# Mutating a nanobody against an Impact N-terminal domain protein

The starting design is a 126-residue nanobody that sits across the strands and a neighbouring helix of its target, an Impact N-terminal domain-containing protein from Bacillota.

Target: MKLIKTNTIEIKKSKFLAYNYTITSQDEVKEILQNLKDEHKKARHIVYAYKLPNTAGKSDDKEPRGTAGLPLYNILELNNKENTLLVVVRYFGGTKLGAGPLTRAYKNAGISVLN

Starting design: EVQLLESGGGLVQAGDSLRLSCAASGRSLIILYMGWFRQAPGKEREFVAAIRVILDETYYADSVKGRFTISRDNAKNTVYLQMNSLKPEDTAIYYCAARVVPRRRFSLSQGEFDYWGQGTQVTVSS

Structure prediction before any mutation:
């Protein structure tokens, strides 16, 4: 597994920390997610999407359904990414985002670490 | 890659103050911790202070608590070490360090830092 690129986006004081990893297996996905969970214990959400040759996965991690993991997964699909895990760690800033702005925040965070 | 550049070292007398700076530059990677280590002649490199960037949480070695203050300039990706009431035993090369790679355990040992500066000499005469 290899960390390719990271970036932070801030929207209404929420911080979205994006991570792009090259991965070879689901075991690497589990290891990376555990490392991020332990590093970011105070984060509200750790959202992800991944693609491997034989499998894929995504998670909203308690964000409203379809607002977080799906935007990341769509980025992987639209850009023909394989062997790739996108993770976005969110620290809540005190102001709720609606579903539209939230979906755009996760999309923009994922795009910012693509390539 | 993160590049770390220390500055502010020098020769001072016991009781004086000195401020070290560490500027981080290079690739856009999330920096999780920035900190300072020091190495005196004939001794192992030891932890001095660190800041957890996202949470602005600070940590200090017992030997410097109350005398040294670590701080960060959010706009400039720069960390400072304000060193007050300096003693001859503070004489060392001071190294800036950064942690970028997420890991399972919280530790401030030197092996948990991914990037290192070249060091700046601090000499405290009696």
């Amino acid at each position: 597994m290899k960390l390719i690129k990271t970036n932070t986006i801030e929207i209404k004081k929420s911080k979205f920390l994006a991570y792009n990893y090259t991965i070879t297996s689901q075991d690497e996905v589990k290891e990376i997610l555990q490392n991020l969970k332990d590093e970011h214990k105070k984060a509200r959400h750790i959202v992800y999407a991944y693609k491997l040759p034989n499998t894929a996965g995504k998670s909203d991690d308690k964000e409203p359904r379809g607002t977080a993991g799906l935007p990341l997964y769509n980025i992987l699909e639209l850009n023909n990414k394989e062997n790739t895990l996108l993770v976005v760690v969110r620290y809540f800033g005190g102001t709720k985002l609606g579903a539209g702005p939230l979906t755009r925040a996760y999309k923009n965070a994922g795009i910012s670490v693509l390539n | 890659e993160v590049q770390l550049l220390e500055s502010g070292g020098g020769l001072v007398q016991a009781g004086d103050s000195l401020r070290l700076s560490c500027a981080a530059s290079g690739r856009s990677l999330i920096i999780l911790y920035m900190g300072w280590f020091r190495q005196a002649p004939g001794k192992e490199r030891e932890f001095v202070a660190a800041i957890r960037v996202i949470l602005d949480e600070t940590y200090y070695a017992d030997s410097v608590k109350g005398r040294f203050t670590i701080s960060r300039d959010n706009a400039k990706n720069t960390v400072y070490l304000q060193m007050n009431s300096l003693k001859p035993e503070d004489t060392a090369i001071y190294y800036c360090a950064a942690r970028v790679v997420p890991r399972r355990r919280f530790s401030l040992s030197q092996g948990e830092f991914d990037y290192w500066g070249q060091g700046t000499q601090v000499t405290v005469s009696s």

Numbering is sequential along each chain and follows no antibody scheme. In the binder's CDR1, I30 makes a backbone hydrogen bond to target T6 and rests against T6, N7, L17 and Y19, while binder L32 lies against target E39. In CDR2, R52 hydrogen-bonds to the backbone of target E39, I54 meets target L17 and Y91, and E57 forms a salt bridge with target K42.

CDR3 follows the helix. Binder R99 forms a salt bridge with target E39, and binder R103 makes a backbone hydrogen bond to it. Binder P102 nestles among target Y19, N35, L36 and E39, and binder R104 lies along target Q34 and N35.

All structures and outcomes here are computed, not measured in a laboratory.

## Variant 1: R104L

A colleague expects R104L to bind more poorly than the starting design. Do you agree?

Prediction: Yes, modelled binding is far weaker. Binder R104 lies against target Q34 and N35 and hydrogen-bonds to N35, whereas leucine only grazes these residues and D38. A branched hydrocarbon probably suits this polar stretch of helix poorly. The starting design remains the current lead.

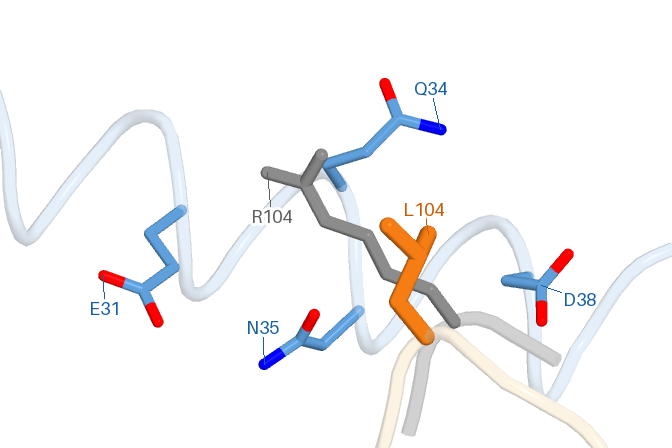
R104L near target E31, Q34, N35 and D38, with the old side chain gray, the new one orange and target residues blue. Here and below, any dashes link polar atoms that lie close in one sampled model; only those that persist from model to model count as bonds in the text.

## Variant 2: Q110E

Is Q110E worth making?

Prediction: Not for binding, where little change is expected. Neither glutamine nor glutamate at this CDR3 position keeps contact with the target, so the new charge apparently has nothing to act on. The mutation is not kept.

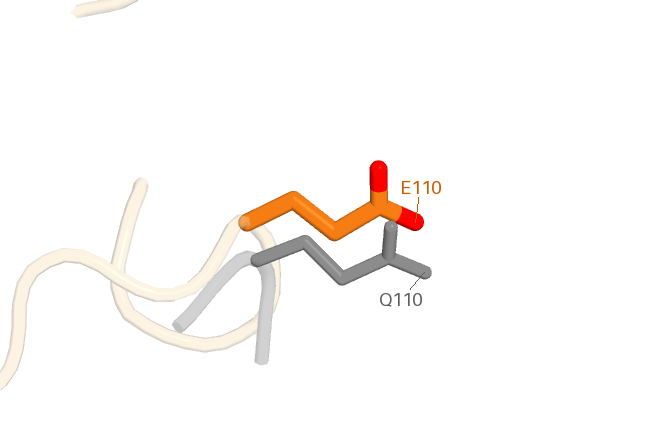
Q110E, with no target residue close enough to be drawn.

## Variant 3: I30R/V101R

Which label fits I30R/V101R: better, worse or tie?

Prediction: Worse, by a wide margin. In the current lead, I30 rests on the target's strands and V101 brushes target E39. The variant cannot be placed reliably and is dropped. Putting a charge against target L17 and Y19 is a plausible cause, but neither mutation is tested alone.

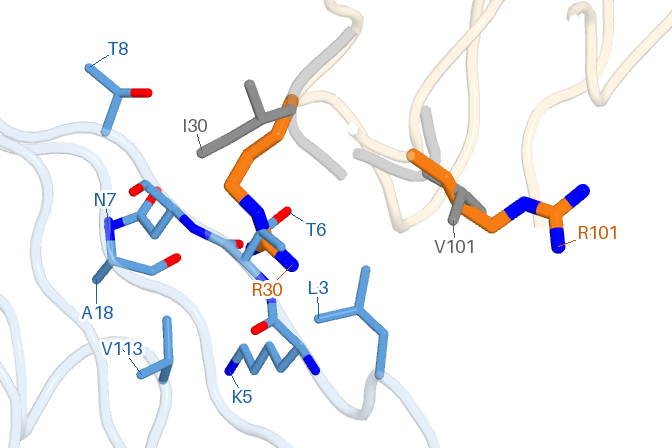
I30R/V101R laid onto the earlier design's pose, with target L3, K5, T6, N7, T8, A18 and V113.

## Variant 4: L29I

Would you expect L29I to make a better or a worse binder?

Prediction: Neither; it stays comparable. Binder L29 lightly touches target K5 and T6, and isoleucine grazes only T6. Hydrogen bonds appear from binder S28 to target N7 and from the backbone of binder R104 to target N35, without evident benefit. The current lead stands.

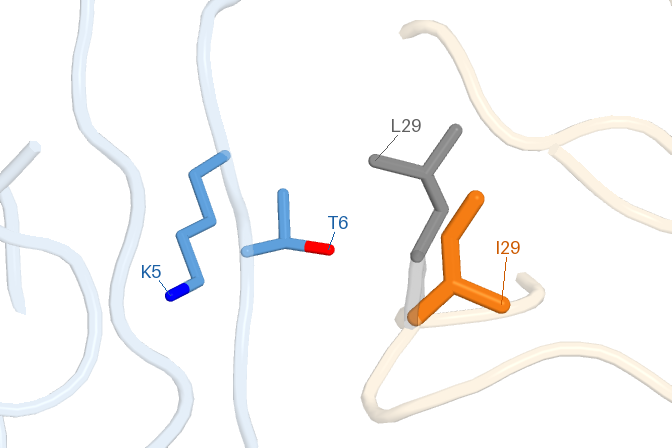
L29I beside target K5 and T6.

## Variant 5: I54L

The budget covers only variants predicted to improve binding. Does I54L qualify?

Prediction: It does not; computed binding goes down. Binder I54 contacts target L17 and Y91, while leucine keeps only Y91. Binder E57 also loses its salt bridge to target K42, and binder P102 its packing against target E39.

New polar links, from binder R52 to target D38 and E39 and from binder R104 to target N35, do not compensate. Isoleucine's branching near the backbone may fit these strands better, and I54 stays.

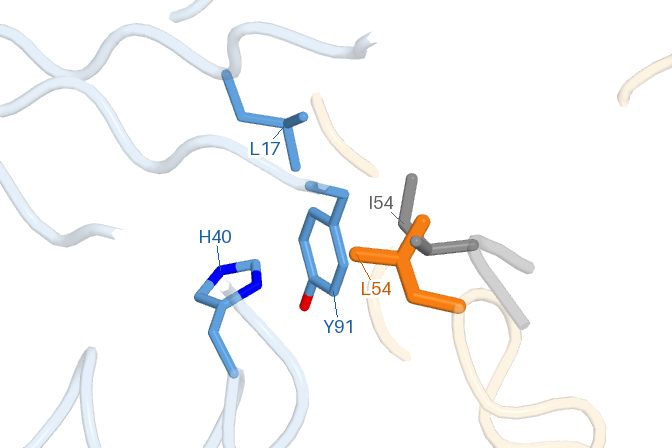
I54L with target L17, H40 and Y91.

## Variant 6: V101I/R105G

Should we worry that V101I/R105G might wreck predicted binding?

Prediction: No, it is expected to enhance it. Binder position 101 only skims target E39, before and after. Binder R105 has no lasting contact, and the glycine replacing it just reaches target D38.

These contacts do not explain the gain. Glycine may let CDR3 settle more comfortably, but the credit cannot be divided. Both mutations enter the current lead.

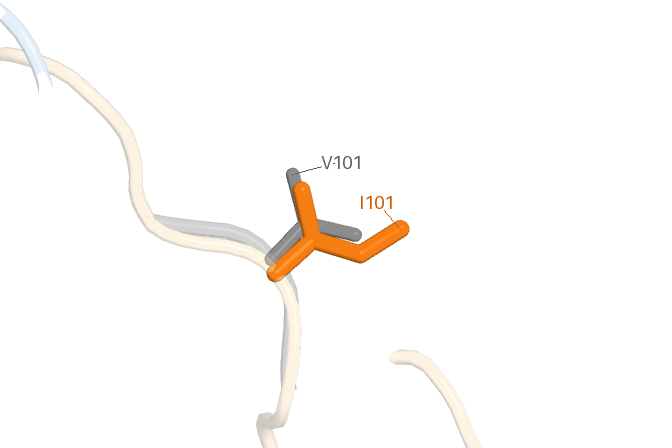
V101I, with no target residue near enough to be drawn.

## Variant 7: L32G/R103H

Is a colleague justified in expecting L32G/R103H to bind more poorly than the current lead?

Prediction: Yes, and the predicted loss is large. Both original residues engage target E39, L32 by packing and R103 through a backbone hydrogen bond. The variant has no dependable placement and is discarded. Support around E39 may be lost, though either mutation or both could be responsible.

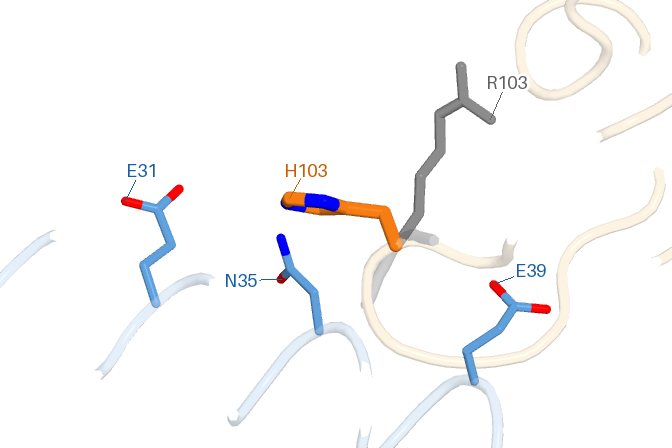
R103H, with the variant laid onto the earlier design's pose, near target E31, N35 and E39.

## Variant 8: S28N

Would S28N be worthwhile?

Prediction: Not for binding; no real change is expected. Binder S28 grazes target T6, whereas asparagine makes a backbone hydrogen bond to T6 and leans on N7. Elsewhere, binder P102 gains packing with target N35 and binder I54 loses it with target K15. These shifts may offset each other, and serine stays.

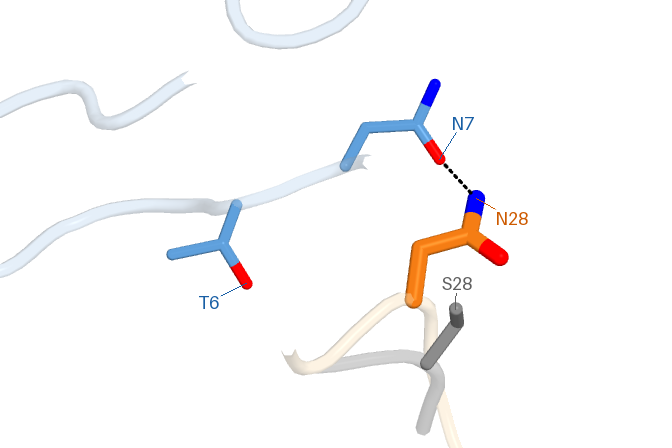
S28N beside target T6 and N7.

## Variant 9: R27Y/S28N

How would you tag R27Y/S28N: better, worse or tie?

Prediction: Tie. Binder position 27 has no stable target contact as arginine or tyrosine. Where serine only brushes target T6, binder N28 makes a backbone hydrogen bond to it and rests against K5 and N7. The added contact brings no clear advantage, and neither mutation is kept.

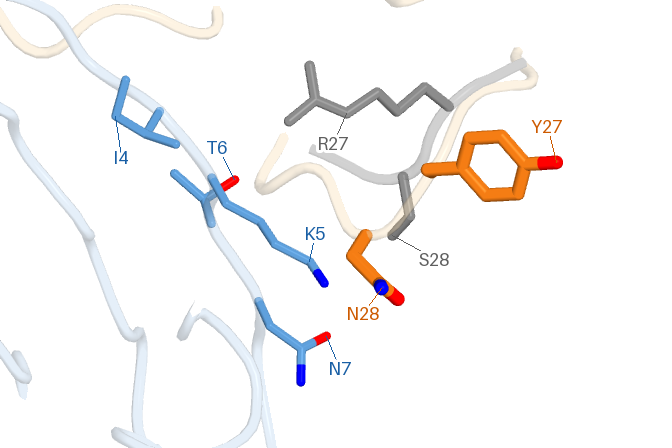
R27Y/S28N with target I4, K5, T6 and N7.

## Variant 10: L55D

Does L55D give a better or a worse binder in the model?

Prediction: A better binder. Binder L55 lies against target K42 and Y91, and aspartate trades that packing for a salt bridge with K42. A carboxylate is probably the better partner for this positively charged loop residue.

Binder P102 also gains packing against target N35. The improvement comes even though binder R52 loses its hydrogen bond to target E39 and now sits near the like charge of K42. L55D joins the current lead.

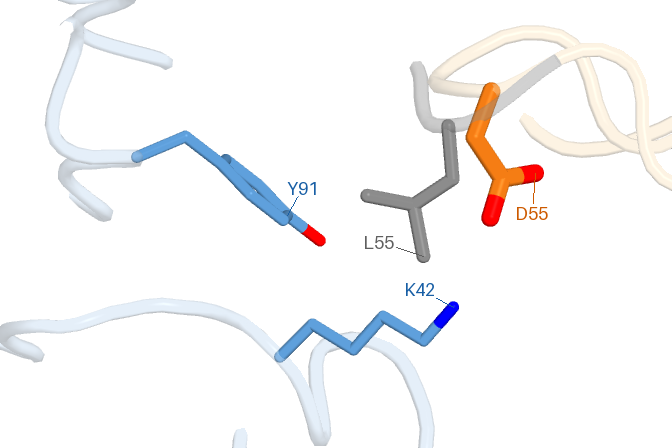
L55D with target K42 and Y91.

## Variant 11: S28N

If only predicted gains earn funding, does S28N qualify on this background?

Prediction: It does not; modelled binding is flat. Here binder S28 shares a backbone-to-backbone hydrogen bond with target T6, while asparagine only grazes T6. Bonding to T6 at this position comes and goes without changing the outcome, suggesting it is not decisive. Serine is retained.

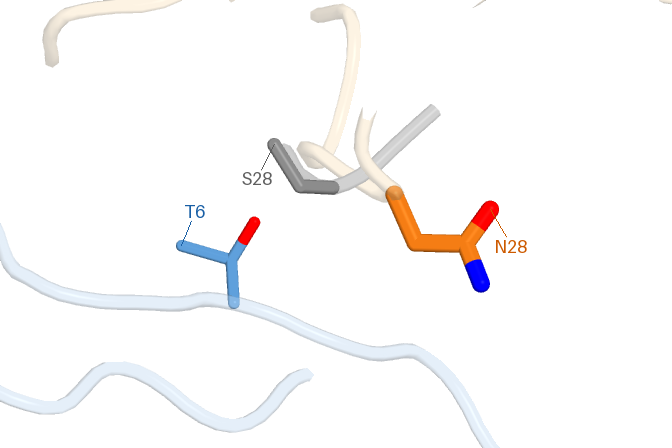
S28N next to target T6.

## Variant 12: P102W

Is there reason to fear that P102W will damage predicted binding?

Prediction: Yes, binding is predicted to worsen sharply. Binder P102 fits among target Y19, L36, N35 and E39, where strand meets helix. With tryptophan, the nanobody sits differently and the residue meets target M1, E31 and N35. The large indole probably cannot fit proline's niche, and the loop may also miss proline's rigidity. The variant is dropped.

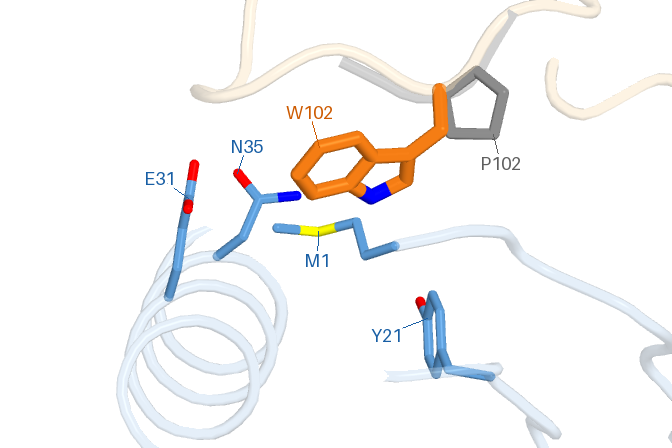
P102W, with the old binder laid onto the new pose, near target M1, Y21, E31 and N35.

## Variant 13: L29T

A colleague predicts that L29T binds more poorly than the current lead. Does the model agree?

Prediction: No, it is predicted to bind more strongly. Binder L29 rests against target K5, while threonine only brushes target T6, so direct contacts do not account for the gain. A smaller, polar side chain may suit this edge of the interface or the shape of CDR1. L29T is carried forward.

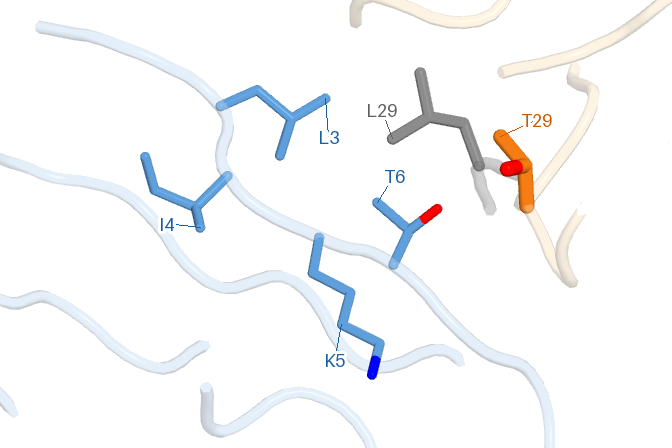
L29T with target L3, I4, K5 and T6.

## Variant 14: S28D

Is S28D worth adding?

Prediction: Probably not; binding is predicted to fall. In the current lead, S28 hydrogen-bonds to target N7, whereas aspartate merely lies against it. Since the similarly sized asparagine is tolerated in earlier leads, the charge or the lost bond is a likelier cause than bulk. The current lead is unchanged.

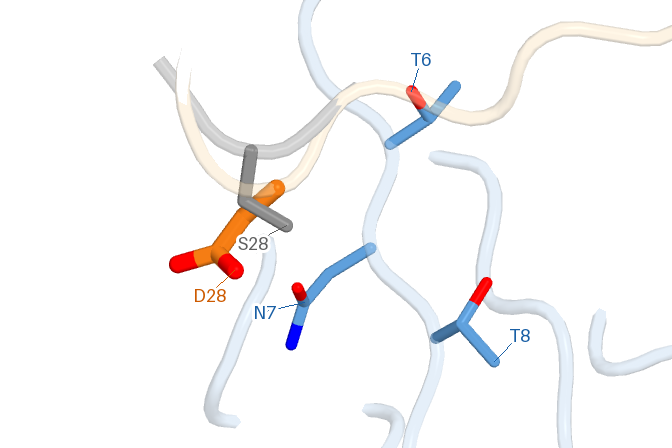
S28D beside target T6, N7 and T8.

## Variant 15: S28D/I30M

Better, worse or tie: where does S28D/I30M belong?

Prediction: Worse. Binder D28 exchanges serine's hydrogen bond to target N7 for packing and a salt bridge with target K5, plus a backbone-to-backbone bond with T6. Binder M30 keeps isoleucine's contacts except for target N7, and binder I54 gains contacts with target K15 and L17.

Losing N7 may outweigh these additions. S28D is already unfavorable alone, so methionine's own effect is unclear. Neither mutation is kept.

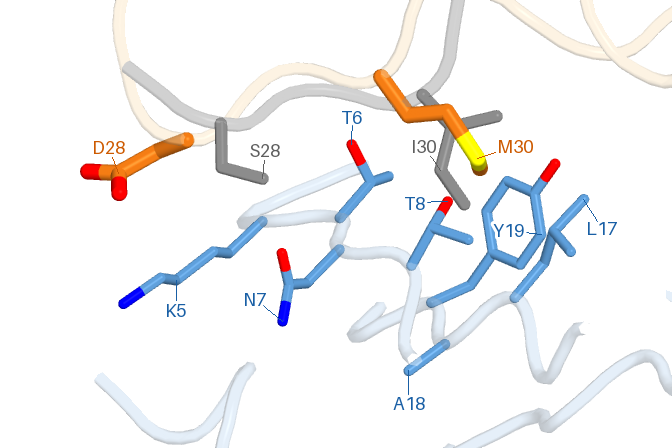
S28D/I30M with target K5, T6, N7, T8, L17, A18 and Y19.

## Variant 16: R104S

Does R104S earn a place in a budget reserved for predicted improvements?

Prediction: It does not; computed binding is about level. In the current lead, R104 simply lies against target Q34. Serine instead makes a backbone hydrogen bond to target N35 and contacts D38. Set beside R104L, this suggests that polarity matters more than length or charge, although the backgrounds differ. Arginine stays.

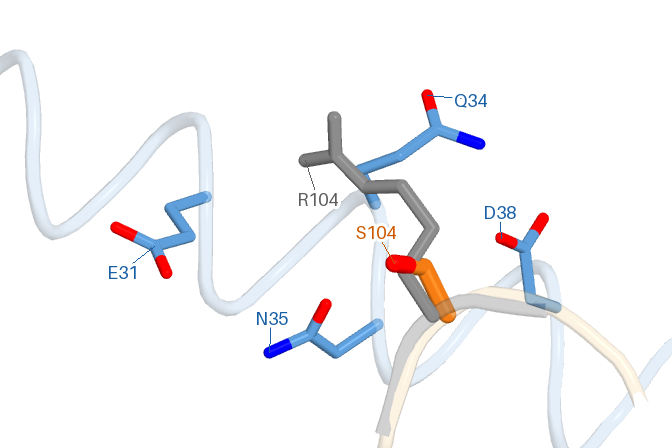
R104S near target E31, Q34, N35 and D38.

## What this target wants from a binder

The best design overall carries L29T/L55D/V101I/R105G. It is predicted to bind far better than the start, with a confidently modelled interface.

Final design: EVQLLESGGGLVQAGDSLRLSCAASGRSTIILYMGWFRQAPGKEREFVAAIRVIDDETYYADSVKGRFTISRDNAKNTVYLQMNSLKPEDTAIYYCAARVIPRRGFSLSQGEFDYWGQGTQVTVSS

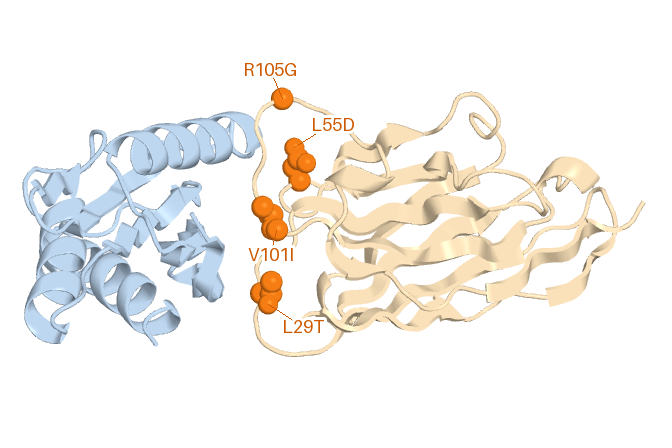
The whole final complex, with the target pale blue, the binder pale orange and side chains that differ from the start as orange spheres.

The predictions favor compact nonpolar side chains at the core: binder I30 against target T6, N7, L17 and Y19, binder I54 against target Y91, and binder P102 between target Y19 and the helix. Target E39 is held by binder L32, the positive charge of R99 and the backbone of R103.

Around that core, they favor polar binder residues: aspartate at 55 facing target K42, serine at 28 bonding to target N7, threonine at 29, and arginine or serine at 104. Binder I101 and G105 are supported only as a pair, with the glycine's backbone bonding to target D38 in the final model.

The predictions argue against tryptophan at binder position 102, leucine at 54 or 104, aspartate at 28, and the pairs I30R/V101R and L32G/R103H. Extra contacts alone are a poor guide to predicted binding, since several variants gain them without improving.